Ranking nanobody variants against 5-hydroxyisourate hydrolase

This site on 5-hydroxyisourate hydrolase poses a problem of mixed chemistry. Its strands and loops set hydrocarbon side chains beside hydroxyls and backbone polar groups, and a binder that covers them must make up for the water it displaces. We approach it with a nanobody, comparing each round of substitutions with the baseline, the best design so far. Every structure and outcome here is a computed prediction, not a measurement.

Target sequence: MSTLSTHILDISTGRPAQGVKIALEREGALVARGVTDDNGRIGELGAGTLAPGRYRLCAEIGEWFAASGRETLYLSAQIDFVIREAAGEHYHLPFLISPGGWSTYRGS

Starting nanobody: QLQLVESGGGLVQAGGSLRLSCTASGSAVAMGWFRQGPGKEREFVAVIDINKGIPYYVDSVKGRFTISRDNAKNTLYLQMNSLKSEDTAVYYCAAWTISPKITSYWGKGTRVTVSS

Predicted complex (target, then binder):
Amino acid sequence: MSTLSTHILDISTGRPAQGVKIALEREGALVARGVTDDNGRIGELGAGTLAPGRYRLCAEIGEWFAASGRETLYLSAQIDFVIREAAGEHYHLPFLISPGGWSTYRGS
Amino acid sequence: QLQLVESGGGLVQAGGSLRLSCTASGSAVAMGWFRQGPGKEREFVAVIDINKGIPYYVDSVKGRFTISRDNAKNTLYLQMNSLKSEDTAVYYCAAWTISPKITSYWGKGTRVTVSS
Repeated sequence: MSTLSTHILDISTGRPAQGVKIALEREGALVARGVTDDNGRIGELGAGTLAPGRYRLCAEIGEWFAASGRETLYLSAQIDFVIREAAGEHYHLPFLISPGGWSTYRGS
Repeated sequence: QLQLVESGGGLVQAGGSLRLSCTASGSAVAMGWFRQGPGKEREFVAVIDINKGIPYYVDSVKGRFTISRDNAKNTLYLQMNSLKSEDTAVYYCAAWTISPKITSYWGKGTRVTVSS
């Protein structure tokens, strides 16, 4: 069984993005939810029980920006990834967000 | 600790150009420029995602400023064209690391003065 964490940094302010709603889906079905903490982090999503499969990690950045009065075209940021059969790994998939766009990379 | 050293600031007439440089001592996931004008709060200018090289700009500088990076030299650039008096500020280079905690690093700043 594999584990997942994320961090969200708002690069247009240089501050952690606290309070971003996160959902994790496996094969199209919701398997976990979370909200980023004061440091913009969710340390373990899905309670260490992630089976192999196709996953989508979704961050609701549109409503998060709207709550601070900042306009953006984007409703959410989504990362599609795979957990393989031989896993037992930890996946760290952060978001770098701004009103104008977002990116990710595999972290540690 | 990541260290950032800016250069390239100076006095320039409105309509002129300047190029700012920032050399980083290590790796970051994003780097950017912020500025603080007289009596104002520090404000976002531009940022670049290191891995993908995708830039983002505040609206007031779009089309006039270009952020870029030389990854081999760990150097961030800001090309500032068509400068206006409102661009007068101390310009700060910033960089971020994410793991284990989101950490920001800031340079000491370089002054840009745009005269009419």

Numbering runs sequentially along each chain and follows no antibody scheme.

In round 1, the binder is modified through D49I, Y56A and I102N, and its predicted affinity falls sharply. In the baseline, Asp49 hydrogen-bonds to target Ser103, Tyr56 rests on target Gly100, and Ile102 covers target His7, Leu9 and Pro16. The variant cannot be placed reliably, and the loss cannot be assigned to any one substitution.

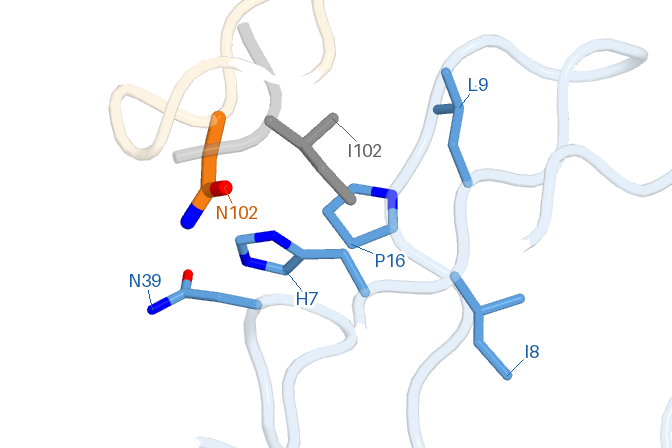
I102N laid onto the baseline pose, with the old side chain gray, the new one orange, and target His7, Leu9, Pro16 and Asn39 blue. Dashes in these pictures mark polar contacts in a single prediction; the text goes by what most predictions agree on, which may be fewer bonds.

Round 2 combines N51I, K101E and T103K, and the variant's predicted grip is about as tight as before. Ile51 leans on target Tyr105, which Asn51 only grazes, while positions 101 and 103 make little or no contact. Binder Ile98 loses target Pro94 and Leu96, perhaps offsetting the gain. The baseline stays.

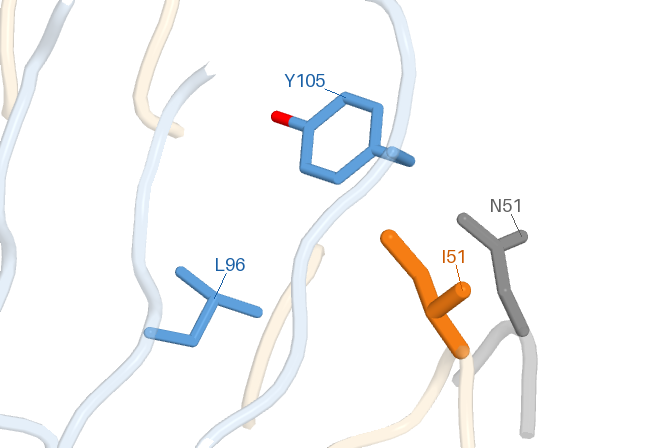
N51I beside target Leu96 and Tyr105.

Round 3 builds W96M from the baseline, and it is predicted to be much the weaker binder. Trp96 lies against target Leu9 and Gly14 and hydrogen-bonds to the Gly14 backbone. Methionine gives no dependable pose, suggesting that this baseline relies on the ring's bulk or its hydrogen bond.

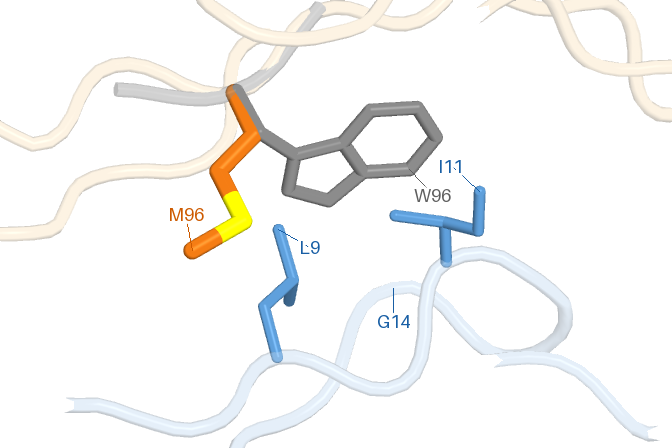
W96M laid onto the baseline pose near target Leu9, Ile11 and Gly14.

With I98Y included in round 4, the binder is expected to underperform the baseline badly. Ile98 nestles among target His7, Leu9, Pro94, Leu96 and Tyr105. The variant's placement is uncertain, but a long, rigid phenol probably overfills a space suited to a compact hydrocarbon.

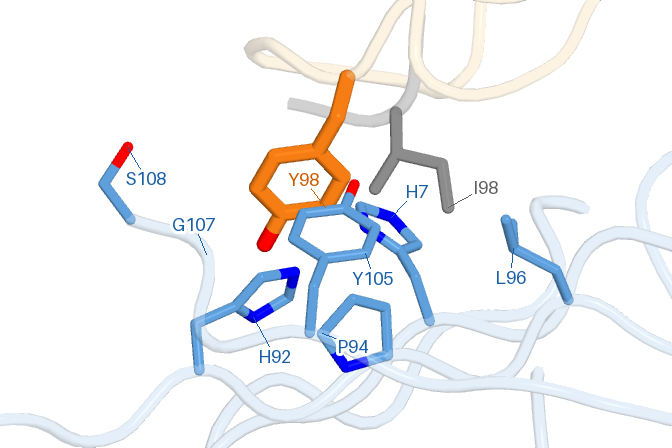
I98Y laid onto the baseline pose near target His7, Pro94, Leu96 and Tyr105.

In round 5, variant W96N is modelled as a severely compromised binder. It finds no convincing position on the target. Asparagine can donate a hydrogen bond, but it is likely too short and polar to replace tryptophan against target Leu9 and Gly14.

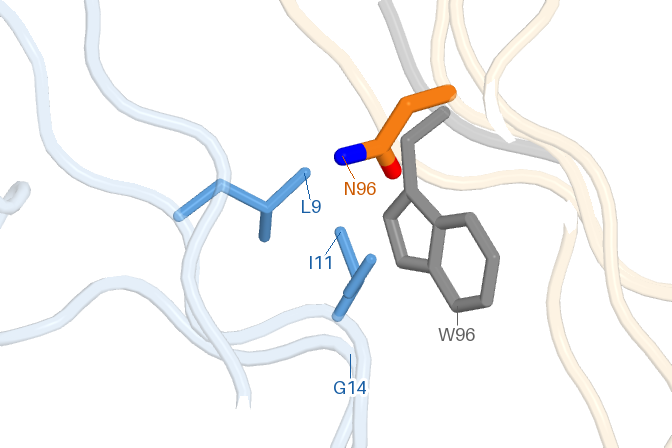
W96N laid onto the baseline pose near target Leu9, Ile11 and Gly14.

Round 6 modifies the binder through V29I, and its computed affinity falls. Val29 sits against target Leu96 and Tyr105, whereas isoleucine leaves the pose in doubt. Both are branched and nonpolar, so there may simply be no room for another carbon.

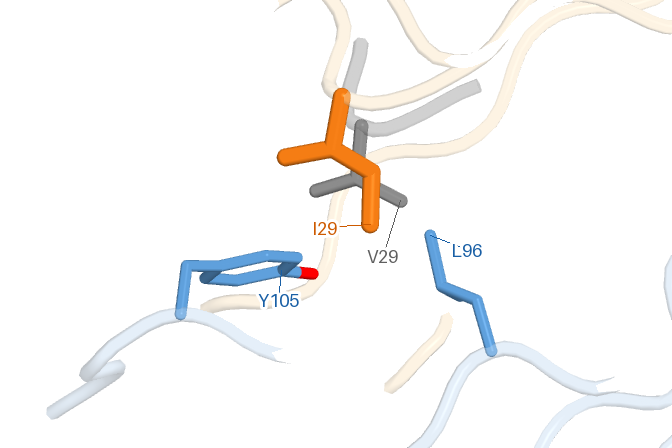
V29I beside target Leu96 and Tyr105.

In round 7, the V47Q variant's predicted grip is far looser than before. Val47 meets target Ile11, hydrocarbon against hydrocarbon. No trustworthy complex emerges with glutamine, whose longer, polar side chain plausibly crowds this spot or buries an amide without a partner.

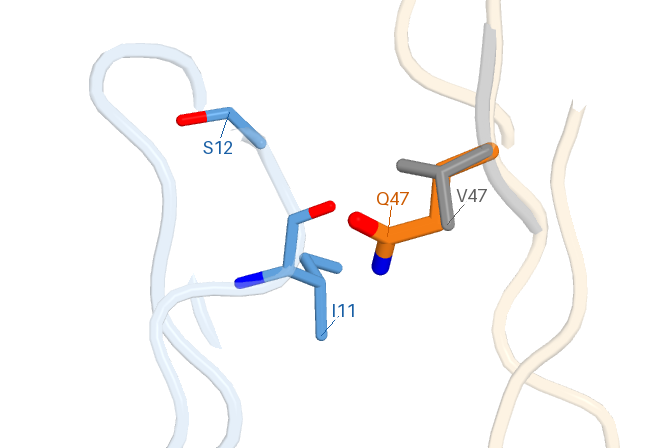
V47Q laid onto the baseline pose near target Ile11 and Ser12.

Round 8 builds K52A from the baseline, and it is predicted to be the stronger binder. Lys52 only brushes target Thr104, and Ala52 only brushes target Ser103. Elsewhere, binder Asp49 gains contact with target Leu96 as binder Ile98 loses it, and binder Ile102 adds a backbone hydrogen bond to target Asn39. Removing a long, charged side chain may let its neighbours settle. K52A is carried forward.

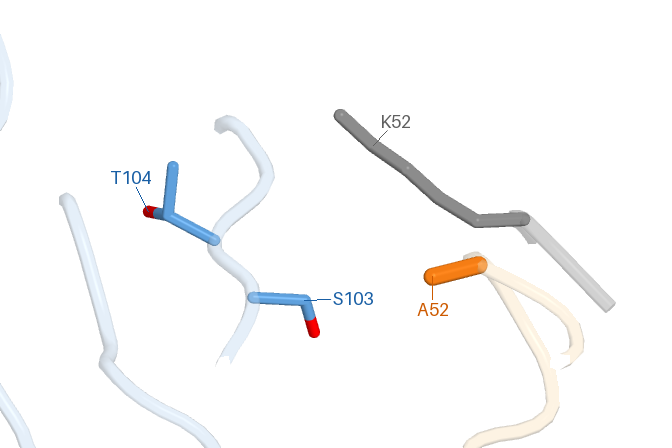
K52A beside target Ser103 and Thr104.

With I102E included in round 9, the binder is expected to fall far short of the new baseline. Ile102 covers target His7, Leu9 and Pro16 and bonds through its backbone to Asn39. The variant has no reliable pose, probably because a carboxylate gives up water reluctantly for such a largely nonpolar patch.

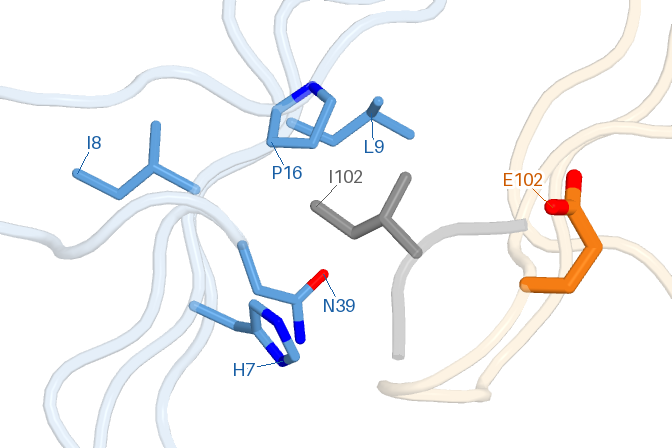
I102E laid onto the baseline pose near target His7, Leu9, Pro16 and Asn39.

In round 10, variant W96D behaves in the prediction as a heavily compromised binder. Its placement is unresolved. Aspartate offers little surface for target Leu9 and cannot donate tryptophan's hydrogen bond to target Gly14, and burying its charge likely adds to the cost.

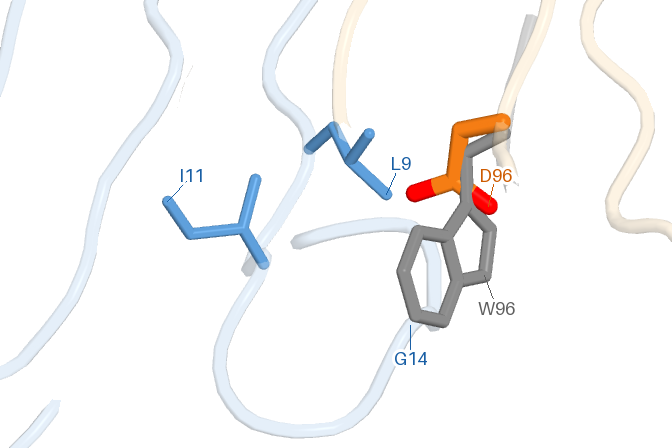
W96D laid onto the baseline pose near target Leu9, Ile11 and Gly14.

Round 11 modifies the binder through N51D, and its predicted affinity drops steeply. Asn51 only skims target Tyr105, and the variant yields no clear pose, so contacts explain little. Since aspartate matches asparagine in size, and isoleucine is tolerated in round 2, the negative charge is the likely cause.

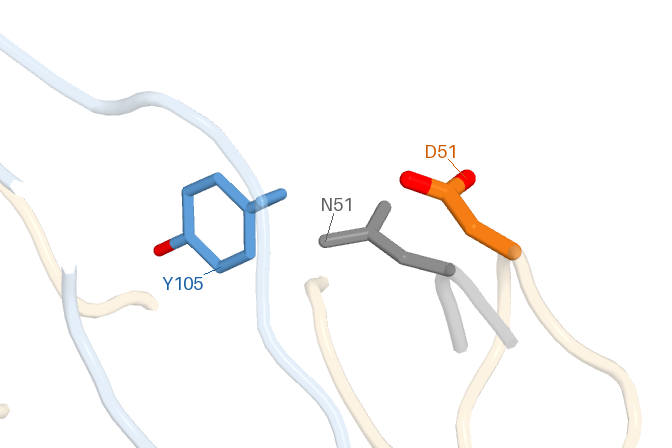
N51D beside target Tyr105.

Round 12 combines I50L, I54F and P55T, and the variant's modelled grip is tighter than before. Ile54 has no lasting contact, but Phe54 reaches target Ile11, Gly101 and Trp102. Positions 50 and 55 make no steady contact before or after. The ring's added nonpolar coverage is a plausible explanation, though no variant isolates it. All three substitutions join the baseline.

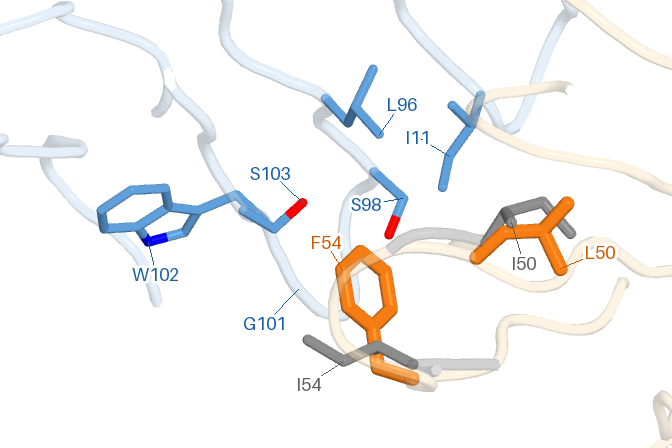
I54F and I50L with target Ile11, Gly101, Trp102 and their neighbours.

Round 13 builds W96M from this baseline, and it is predicted to be much the stronger binder. Met96 keeps target Leu9 and Gly14 and adds Ile11. Tryptophan's hydrogen bond disappears, but binder Ser104 now bonds to the target Gly14 backbone, and binder Phe34 gains target Ser12. W96M is kept. The contrast with round 3 shows that a substitution's effect depends on its background: the intervening changes may steady the binder enough for a flexible side chain to find a closer fit.

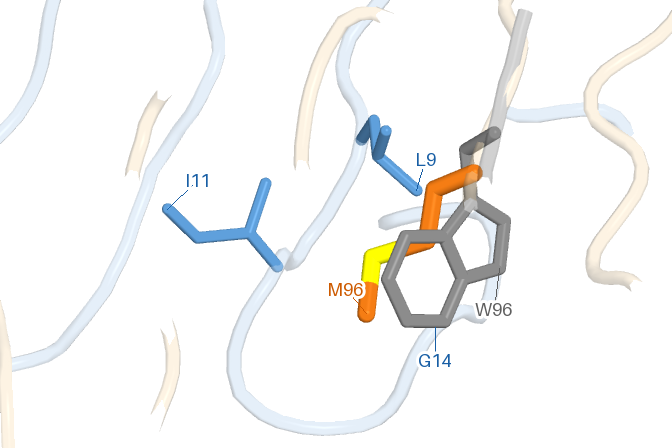
W96M beside target Leu9, Ile11 and Gly14.

With F54T, I98Q and K101T included in round 14, the binder is expected to trail the baseline by a wide margin. No credible pose remains. Polar side chains replace both Phe54, on target Ile11, Gly101 and Trp102, and Ile98, on target His7, Leu9, Pro94 and Leu96. Either change seems costlier than losing the peripheral Lys101, but their effects cannot be separated.

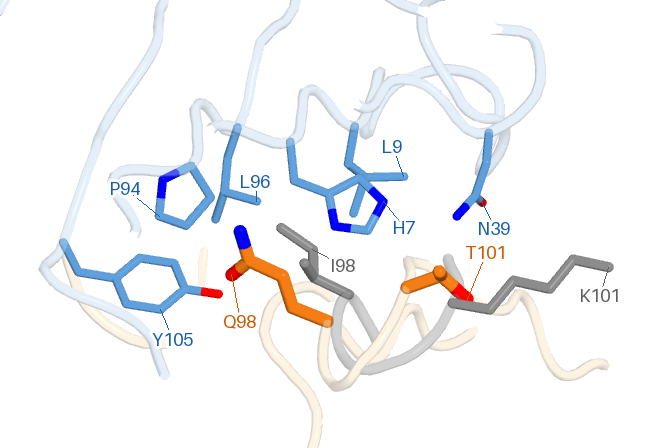
I98Q and K101T laid onto the baseline pose near target His7, Leu9, Asn39, Pro94 and Leu96.

In round 15, variant K101H is modelled as roughly equivalent to the baseline. Lysine and histidine both just graze target His7 and Asn39, suggesting a rim position that contributes little. Lys101 stays.

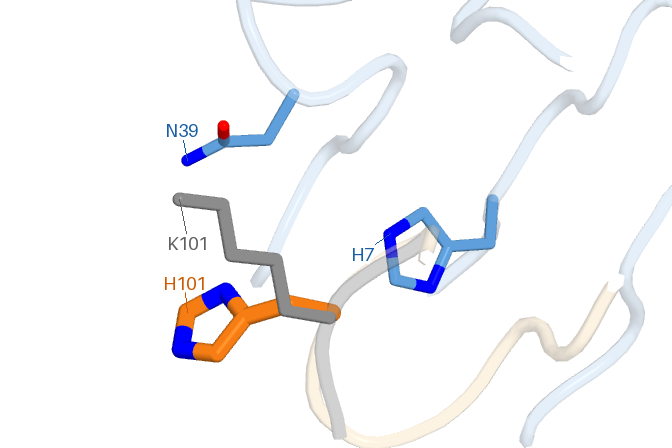
K101H beside target His7 and Asn39.

Round 16 modifies the binder through N51W, and its computed affinity falls. By now Asn51 rests against target Tyr105, and Trp51 does the same. The larger ring gains no new partner and may be awkward to accommodate, though the contacts alone do not explain the decline.

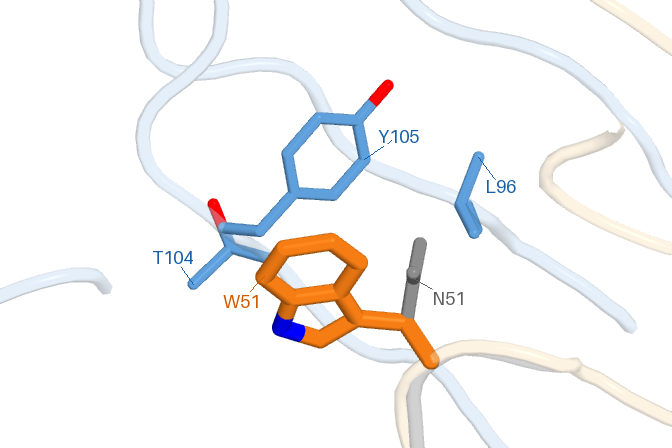
N51W beside target Leu96, Thr104 and Tyr105.

In round 17, the P100L variant's predicted grip is essentially unchanged. Pro100 lightly touches target His7 and Asn39, and Leu100 is equally marginal near His7 and Arg41. Binder Ile98 loses target Pro94, and binder Ile102 loses its bond to target Asn39, apparently at little net cost. The baseline keeps proline.

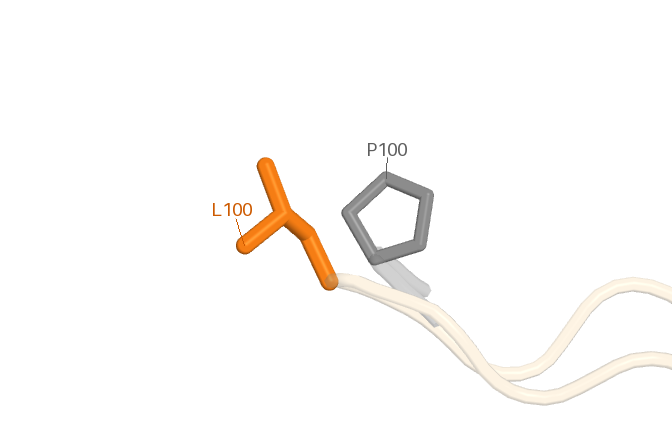
P100L, with no target residue close enough to be drawn.

Round 18 builds D49L from the baseline, and it is predicted to be by far the weaker binder. Leu49 retains contact with target Ile11 and adds Leu96, but forfeits the hydrogen bond to Ser103, while binder Phe54 slips off target Trp102. Extra nonpolar contact seems a poor trade for a partner to that serine.

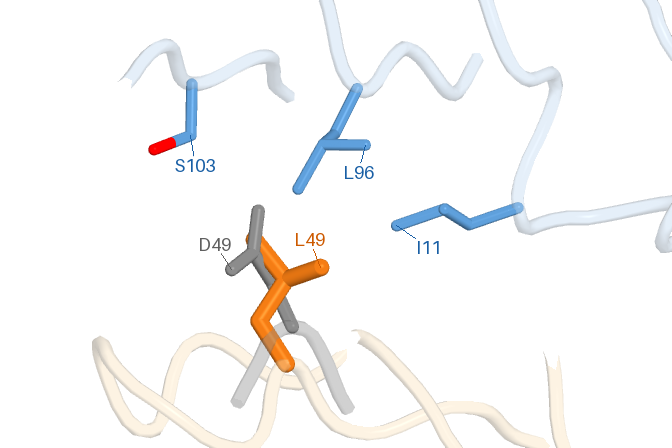
D49L beside target Ile11, Leu96 and Ser103.

The best design overall comes from round 13. It carries I50L, K52A, I54F, P55T and W96M, has a confidently modelled interface, and is predicted to bind far better than the start.

Final nanobody: QLQLVESGGGLVQAGGSLRLSCTASGSAVAMGWFRQGPGKEREFVAVIDLNAGFTYYVDSVKGRFTISRDNAKNTLYLQMNSLKSEDTAVYYCAAMTISPKITSYWGKGTRVTVSS

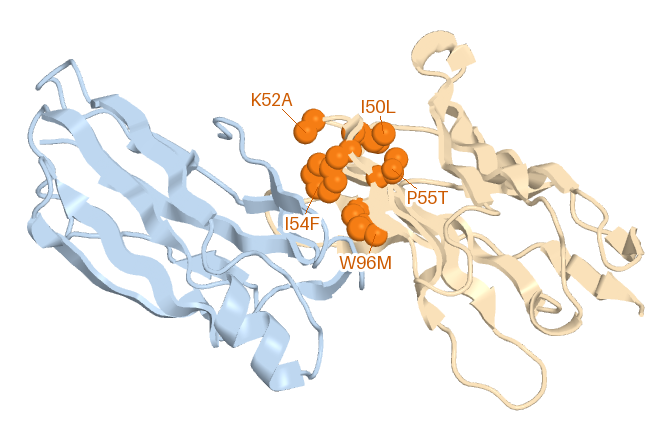
The final complex, with the target pale blue, the binder pale orange, and side chains that differ from the start as orange spheres.

Against this target, the predictions favor well-fitted nonpolar side chains. Binder Ile98 and Ile102 share target His7 and Leu9, while binder Val29 meets target Leu96 and Tyr105. Binder Val47, Phe54 and Met96 gather around target Ile11, and binder Phe34, Phe44 and Tyr56 cover the loops around target Ser12 and Gly100. Binder position 96 needs a sizeable hydrophobic residue, with methionine preferred to tryptophan only in the background carrying the other retained substitutions.

The predictions also favor hydrogen bonds from binder Asp49 to target Ser103 and from the binder to the target Gly14 backbone. On the binder, alanine is preferred to lysine at 52, and positions 100, 101 and 103 appear tolerant. The choices to avoid are extra bulk at 29 and 98, tryptophan or negative charge at 51, a purely nonpolar residue at 49, and polar or charged replacements at 47, 96 and 102.